Nanobody binding at a helical site on the y4rA recombinase domain

A tryptophan, lying on a helix just beyond a run of acidic and small residues, marked the site addressed here. The target was the tyrosine recombinase domain of the putative integrase/recombinase y4rA from Sinorhizobium fredii, and the binder was a nanobody. All structures and binding outcomes were computed, not measured.

Target sequence: SIPRAIGRDDVSRLLSSIDRDTPIGCRDYAMILALARLGLRSSEVVTLELDDIDWVAGRIRVRGKHGRNELPLPADVGEAIADYLWRARPRNASRRVFLRDKAPIRGFVGPSGLGSIVRRSLKRTGIDSPTKGTHQFRHGLASEMLRGGASLGEIGEVLGHRHVQTTAIYAKVDLDALRTLAL

Starting nanobody: QVQLVESGGGSVQAGGSLRLSCAASGRTSSIKSMAWFRQAPGKERENVAVIYSASGRPYYAESVKGRFTISRDNAKNTVYLQMNSLKPEDTAVYYCAASSVLLLPFRPPESYDYWGQGTQVTVSS

This is the structural model for those sequences.
């Protein structure tokens, strides 16, 4: 069967639909952008901690089933996180980057919270995506990497399947690859 | 390795407008954010507005929100500060600054790597 991946135009439309001037929109934009640009699992996004971001080096550490992976931090993802930290993130004892919007204010209990955010955002925008879960973003990233000439081995490395790789593969999927070609 | 040159300063009456430009040259691809600062006589240099290079998202000091607009033209490697509804309190030397590291908005001057020479803005009542 055909792989179930969200299309790049739908990703662009989804991201563009988020009202970044609200605290919740600011957070949601950063979380969804991380899913789309880095291919992170929902669990990796919700467990991200403030100390996992090396702003000077432009790198980000994520916790996966094979330990911690260190990835380049694309400028657009970094800017979205910085915007959330500055504009919207409440002062809080938790070291989690992303916090719930309802009391008690703390990190998400698990990945289902991000799944709910994605589903609501898709419904709000009217996007008829292949699935409603967050895995479709990983499949979408893999599809864009393949279209850009990446090998299956390179795609596996980016998505955390086996080996750590250089930052060169992320250059194949940058902000331009997420921009709409709707013209 | 990055040079910044401001222009567009001058004298204007209160309520008037000015547009400042900051042209960047050299290794401009390394720039992650740009900012406008100002320094009035006898006061410390203060951050007025910030713009991120990738997104173009702007941030403003409370004292200028709604009156000033920061923008960029990537083709010209130029950042602008449109200043409307100017007040005598806006009188200052305005400086363009750039950082090669992604900064949270409104970091102090010491966080910025590159600076322009400054351009005088004078608002008379």
């Amino acid at each position: 069967s055909i792989p179930r991946a969200i299309g790049r135009d739908d990703v662009s439309r989804l991201l563009s639909s988020i009202d970044r001037d609200t605290p919740i929109g600011c957070r949601d934009y950063a979380m969804i952008l991380a899913l789309a640009r880095l291919g992170l699992r929902s669990s990796e996004v919700v467990t991200l901690e403030l100390d996992d971001i090396d702003w000077v080096a432009g790198r980000i550490r994520v916790r996966g089933k094979h330990g911690r992976n260190e990835l380049p931090l694309p400028a657009d993802v970094g800017e979205a996180i910085a915007d959330y930290l500055w504009r919207a993130r409440p002062r809080n004892a938790s070291r989690r980057v992303f916090l719930r919007d309802k009391a008690p204010i703390r990190g998400f209990v698990g990945p289902s919270g991000l799944g709910s955010i994605v589903r609501r955002s898709l419904k709000r925008t009217g996007i008829d995506s292949p699935t409603k879960g967050t895995h479709q973003f990983r499949h979408g990233l893999a599809s864009e990497m393949l279209r850009g000439g990446a090998s299956l081995g390179e795609i596996g490395e980016v998505l955390g399947h086996r080996h750590v790789q250089t930052t060169a593969i992320y250059a194949k999927v940058d902000l331009d690859a997420l921009r709409t070609l709707a013209l | 390795q990055v040079q910044l040159v401001e222009s567009g300063g001058g004298s204007v009456q209160a309520g008037g407008s000015l547009r400042l430009s900051c042209a960047a040259s050299g290794r401009t691809s390394s720039i992650k954010s740009m900012a406008w600062f100002r320094q009035a006589p006898g006061k410390e240099r203060e951050n007025v507005a910030v713009i991120y290079s990738a997104s173009g998202r702007p941030y403003y000091a409370e004292s200028v929100k709604g009156r000033f607009t920061i923008s960029r033209d990537n083709a010209k490697n130029t950042v602008y500060l449109q200043m409307n509804s100017l007040k005598p309190e806006d009188t200052a030397v305005y400086y363009c600054a750039a950082s090669s590291v992604l900064l949270l908005p409104f970091r102090p001057p010491e966080s910025y790597d590159y600076w322009g020479q400054g351009t005088q803005v004078t608002v008379s009542s």

Residues are numbered sequentially along each chain, without an antibody numbering scheme. The nanobody's CDR2 loop initially faced target Glu79 and Asp83, while CDR3 lay against target Trp55, Val56, Leu85 and Trp86. Every change was made in the nanobody, on the working design, meaning the best so far.

Design 1. Taken together, Tyr52Leu and Ser55Gly in CDR2 appeared to disfavor binding strongly in the prediction. Tyr52 had rested on target Glu79 and Ala82, and Ser55 had hydrogen-bonded to Glu79 through both backbone and side chain. No reliable pose emerged, perhaps because a ring and a hydroxyl were removed at once.

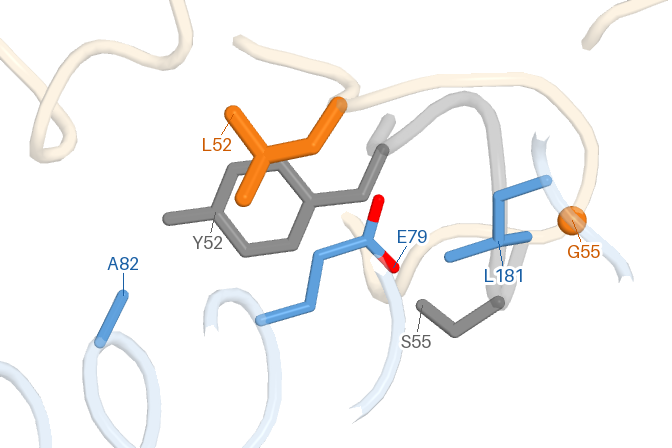
Tyr52Leu and Ser55Gly near target Glu79 and Ala82, with old side chains gray, new ones orange and target residues blue. Each close-up shows one of several predicted models, with close polar atoms joined by dashes; only those that persist from model to model count as bonds in the text.

Design 2. Ala54Val in CDR2 and Ser100Thr in CDR3 were expected to improve binding. Ala54 had touched target Ala75; the larger valine met Asp76 and Glu79 and kept the backbone hydrogen bond to Glu79. Position 100 made no consistent contact either way. The added packing may have helped, and both changes entered the working design.

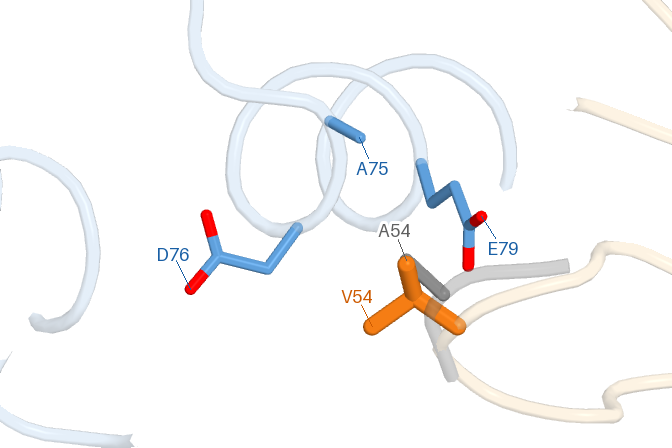
Ala54Val beside target Ala75, Asp76 and Glu79.

Design 3. Relative to the working design, Tyr59Asp in CDR2 with Val101Tyr in CDR3 was predicted to bind far worse. Tyr59 had hydrogen-bonded to target Asp83 and lain against Trp86 and Arg87, while Val101 had touched target Val56. The complex could not be modelled with confidence. A carboxylate near Asp83 might be repelled, and tyrosine might crowd valine's place.

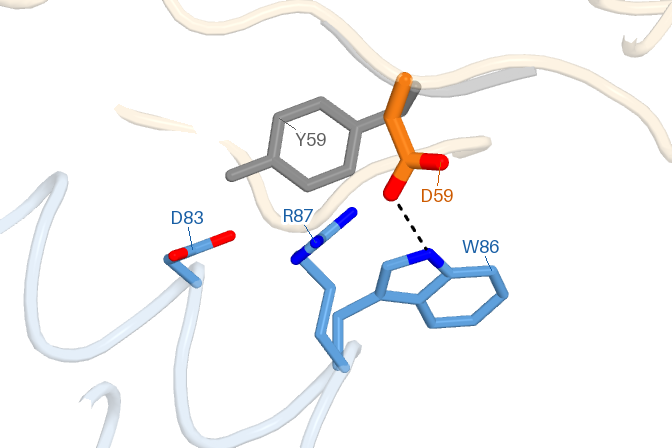
Tyr59Asp with target Asp83, Trp86 and Arg87.

Design 4. As a pair, Tyr52Phe and Ser53Ala in CDR2 appeared to favor binding in the model. Phenylalanine preserved the packing on target Glu79 and Ala82, suggesting that the tyrosine hydroxyl was dispensable. Position 53, formerly just grazing Glu79, gained a backbone hydrogen bond to it. Both changes were carried forward.

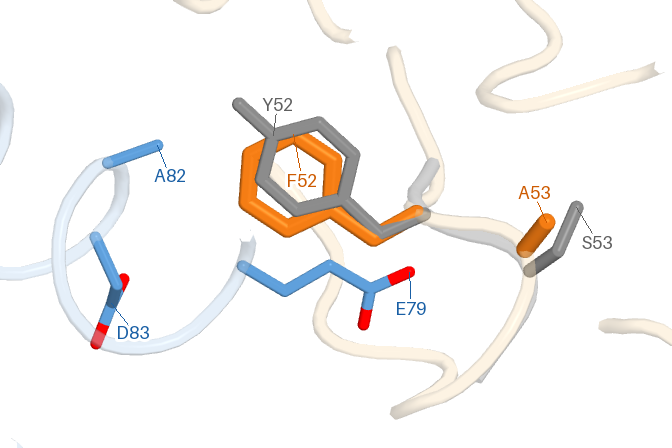
Tyr52Phe and Ser53Ala near target Glu79, Ala82 and Asp83.

Design 5. Val54Thr and Tyr59Lys were expected to weaken binding greatly, and gave no dependable pose. Threonine made polar a side chain that had packed on target Ala75, Asp76 and Glu79. Lysine could in principle pair with target Asp83, but lacked the flat ring that had covered Trp86.

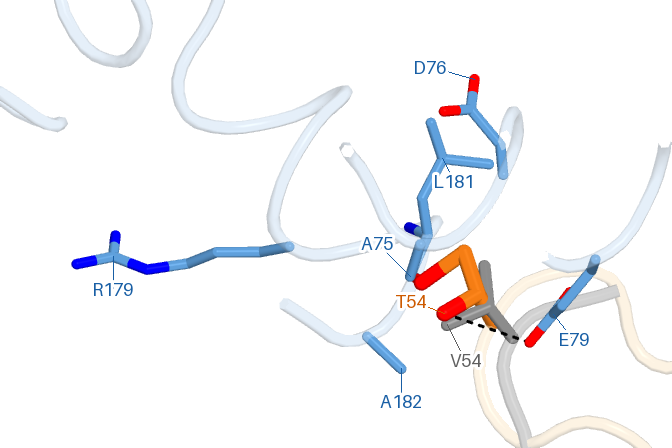
Val54Thr beside target Ala75, Asp76 and Glu79.

Design 6. Compared with the working design, Ser55Val with Leu102Tyr in CDR3 was predicted to bind much worse. Valine could not supply serine's side-chain hydrogen bond to target Glu79. Leu102 had fitted against target Trp55, Gly78 and Glu79, where tyrosine may have been too bulky. The nanobody's placement became uncertain.

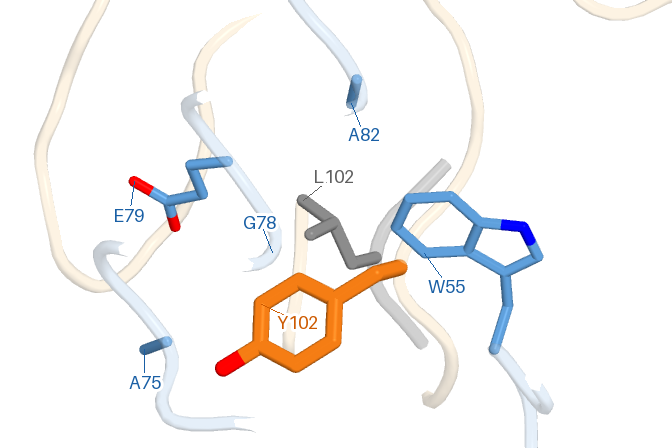
Leu102Tyr among target Trp55, Gly78 and Glu79.

Design 7. Together, Leu102Phe and Phe106Tyr in CDR3 appeared to disfavor predicted binding sharply. Phe102 kept target Trp55 and Gly78, but reached Leu73 and Ala75 in place of Glu79. Tyr106 only brushed target Trp86, on which phenylalanine had packed, and binder Leu104 lost target Ala82. The larger side chains may have unseated the loop.

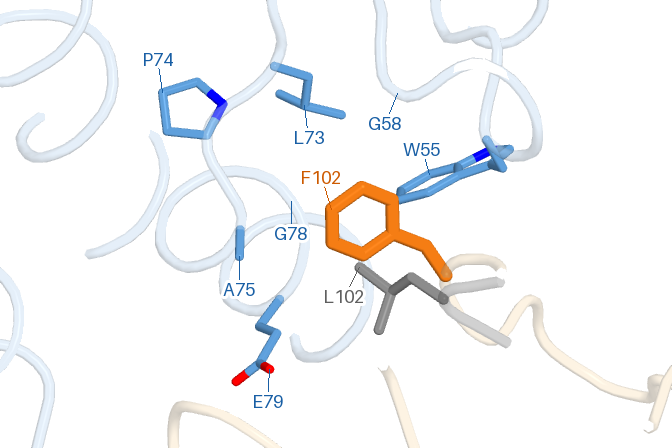
Leu102Phe among target Trp55, Leu73, Ala75, Gly78 and Glu79.

Design 8. Tyr59Lys and Leu102Asn were expected to weaken binding severely, and no credible pose was found. Lysine again replaced the ring on target Trp86. Asparagine, though near leucine in size, brought a polar amide that probably suited the surface of target Trp55 and Gly78 poorly.

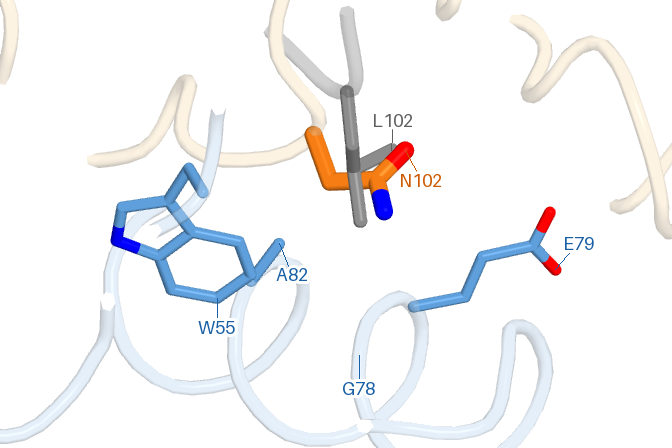
Leu102Asn near target Trp55, Gly78 and Glu79.

Design 9. Relative to the working design, Gly56Pro in CDR2 with Pro105Thr in CDR3 was predicted to bind far worse. Gly56 had scarcely met target Glu79, whereas Pro105 had packed on Trp86. The model settled on no trustworthy arrangement. Adding one proline and removing another could have reshaped both loops.

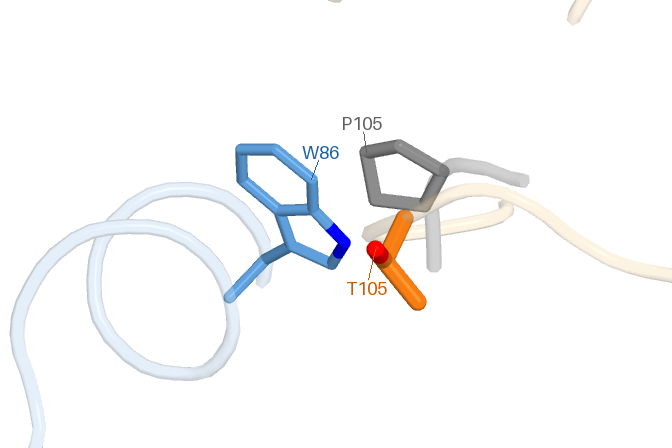
Pro105Thr beside target Trp86, with the variant overlaid on the earlier pose.

Design 10. Taken together, Val54Lys and Leu102Met appeared to disfavor binding heavily in the prediction. Lysine retained valine's contacts with target Ala75, Asp76 and Glu79, but formed no salt bridge with either acid. Methionine kept target Trp55 and Glu79 while losing Gly78, and the pose moved. The unbranched chain perhaps filled leucine's space less well.

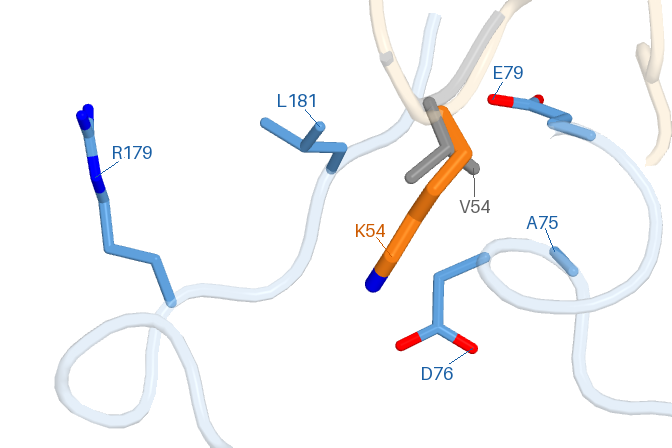
Val54Lys beside target Ala75, Asp76 and Glu79.

Design 11. Phe52His and Pro58Trp in CDR2 were expected to weaken binding greatly, and left the pose unresolved. Histidine put a more polar ring where phenylalanine had covered target Glu79 and Ala82. Pro58 had only skimmed target Arg87, but may have supported the loop's shape.

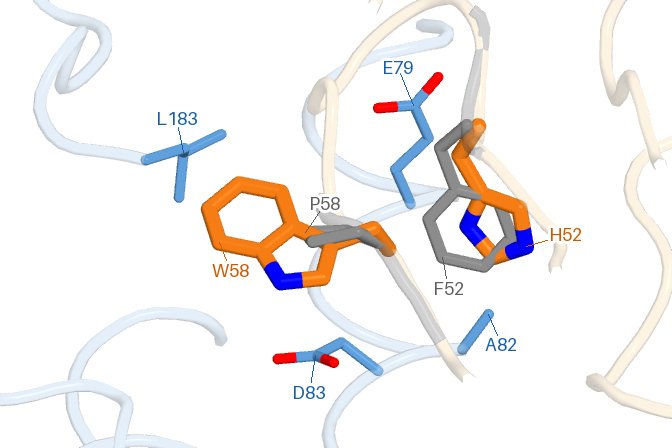
Phe52His and Pro58Trp near target Glu79, Ala82 and Asp83, overlaid on the earlier pose.

Design 12. Against the working design, Tyr59Trp with Pro105Lys was predicted to bind much worse. Trp59 still lay on target Trp86, but lost the Asp83 hydrogen bond and the Arg87 contact, so an aromatic ring alone may not suffice. Lys105 merely grazed target Leu85 and Trp86, and binder Arg107 replaced Phe106 against Trp86.

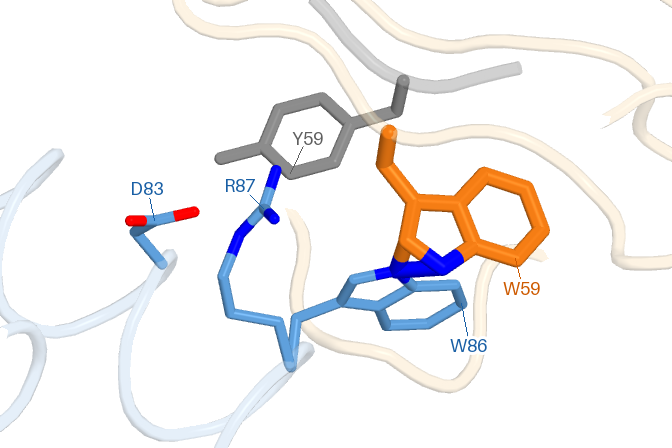
Tyr59Trp with target Asp83, Trp86 and Arg87.

Design 13. In combination, Val54Leu and Phe106Pro appeared to disfavor binding in the model. Leucine kept valine's contacts with target Ala75, Asp76 and Glu79, and proline still touched Trp86, although binder Ala53 lost its backbone hydrogen bond to Glu79. Proline presumably offered the tryptophan less surface than phenylalanine had.

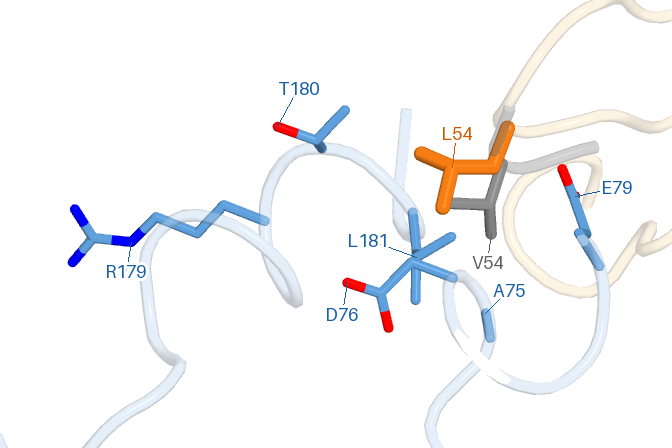
Val54Leu beside target Ala75, Asp76 and Glu79.

Design 14. Arg57Ile in CDR2 and Pro105Thr were expected to weaken binding. Arg57 had formed salt bridges with target Asp21 and Asp83, despite lying close to the like charges of Arg20 and Arg87. Isoleucine only packed on Asp83, and Thr105 hardly reached target Trp86. The nanobody shifted, bringing its Val50 onto Trp86 and Phe52 onto Asp83 and Trp86, apparently without making up the losses.

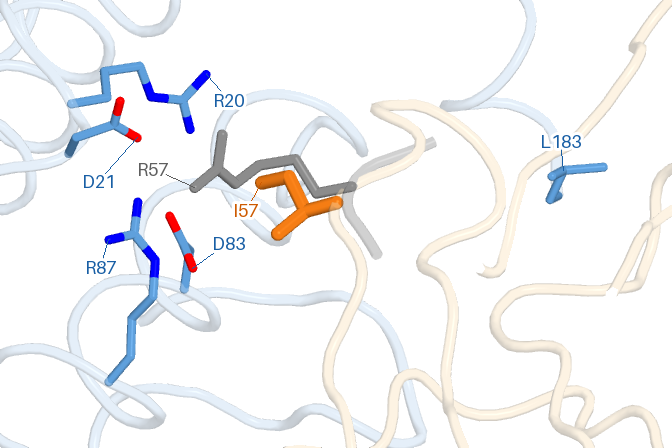
Arg57Ile among target Arg20, Asp21, Asp83 and Arg87.

Design 15. Relative to the working design, Val54Ala with Arg107Pro in CDR3 was predicted to bind about the same, and was not adopted. Alanine gave up packing on target Asp76 and Glu79 but kept Ala75 and the backbone hydrogen bond. Position 107 had no lasting contact before or after. This cast doubt on how much valine itself had contributed in design 2.

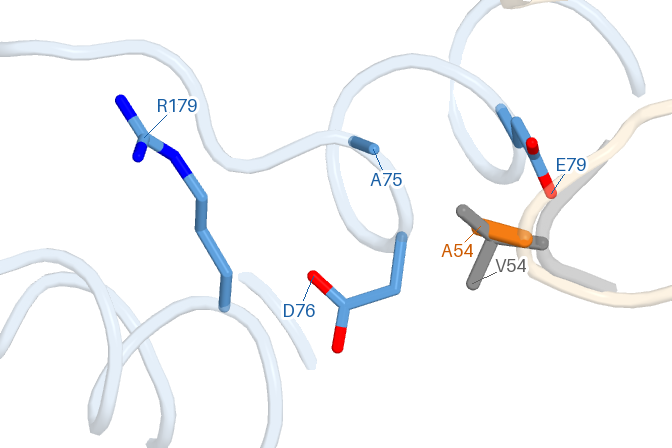
Val54Ala beside target Ala75, Asp76 and Glu79.

Design 16. Taken together, Leu102Ile and Leu104Val in CDR3 appeared to disfavor predicted binding. Isoleucine kept target Trp55, Gly78 and Glu79 and added Ala75. The shorter Val104 kept target Leu85 but exchanged Ala82 for Trp86. Both remained hydrophobic, so shape probably mattered here as well.

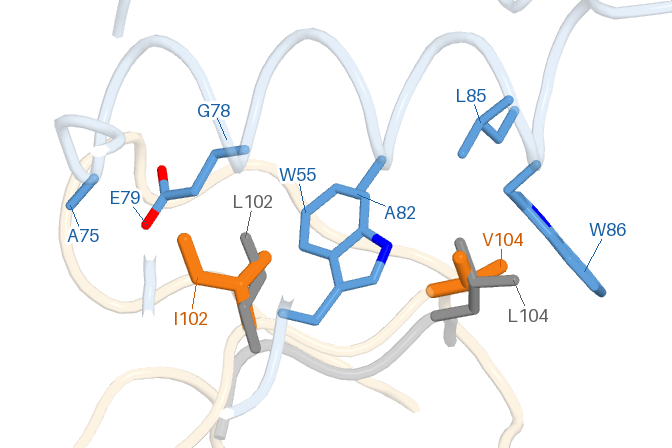
Leu102Ile and Leu104Val near target Trp55, Gly78, Ala82, Leu85 and Trp86.

Design 17. Ala53Ile in CDR2 and Ser99Ile in CDR3 were expected to improve binding. Ile53 lost the backbone hydrogen bond to target Glu79 and only grazed it, position 99 still made no regular contact, and binder Arg57 ceased packing on target Asp83. The contacts did not explain the gain. Both changes were kept.

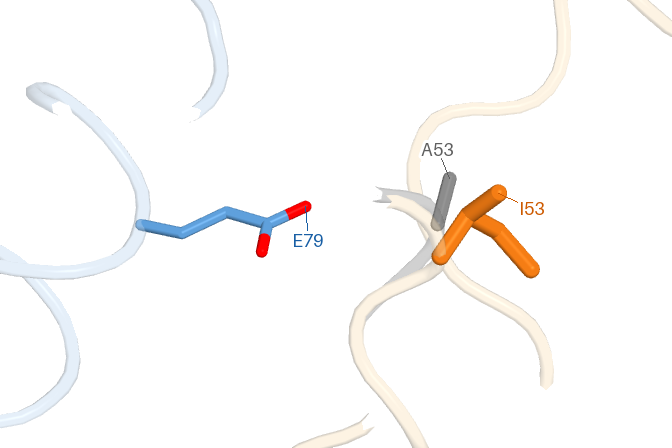
Ala53Ile beside target Glu79.

Design 17 was the best overall, with a confidently modelled interface and far better predicted binding than the start. It carried Tyr52Phe, Ser53Ile, Ala54Val, Ser99Ile and Ser100Thr.

Final nanobody: QVQLVESGGGSVQAGGSLRLSCAASGRTSSIKSMAWFRQAPGKERENVAVIFIVSGRPYYAESVKGRFTISRDNAKNTVYLQMNSLKPEDTAVYYCAAITVLLLPFRPPESYDYWGQGTQVTVSS

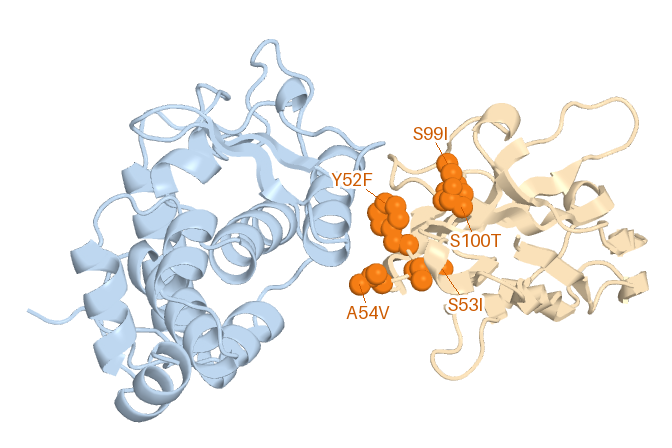
The final complex, with the target pale blue, the nanobody pale orange and side chains differing from the start as orange spheres.

Because changes came in pairs, individual preferences remained inferences. In CDR2, the predictions favored Phe52 over target Glu79 and Ala82, with the backbone of position 54 and Ser55 hydrogen-bonding to Glu79. A small nonpolar residue, valine or alanine, suited position 54. They also favored Arg57 bridging target Asp21 and Asp83, and Tyr59 offering a hydroxyl to Asp83 and a ring to Trp86 and Arg87.

In CDR3, the predictions favored closely fitted nonpolar side chains: Val101 on target Val56, Leu102 on target Trp55 and Gly78, Leu104 on Ala82 and Leu85, and Pro105 and Phe106 on Trp86. They argued against replacing Tyr59 or Leu102, removing the Ser55 hydroxyl, or putting polar residues at position 105. Although the site was acidic, no design that introduced a lysine was predicted to benefit.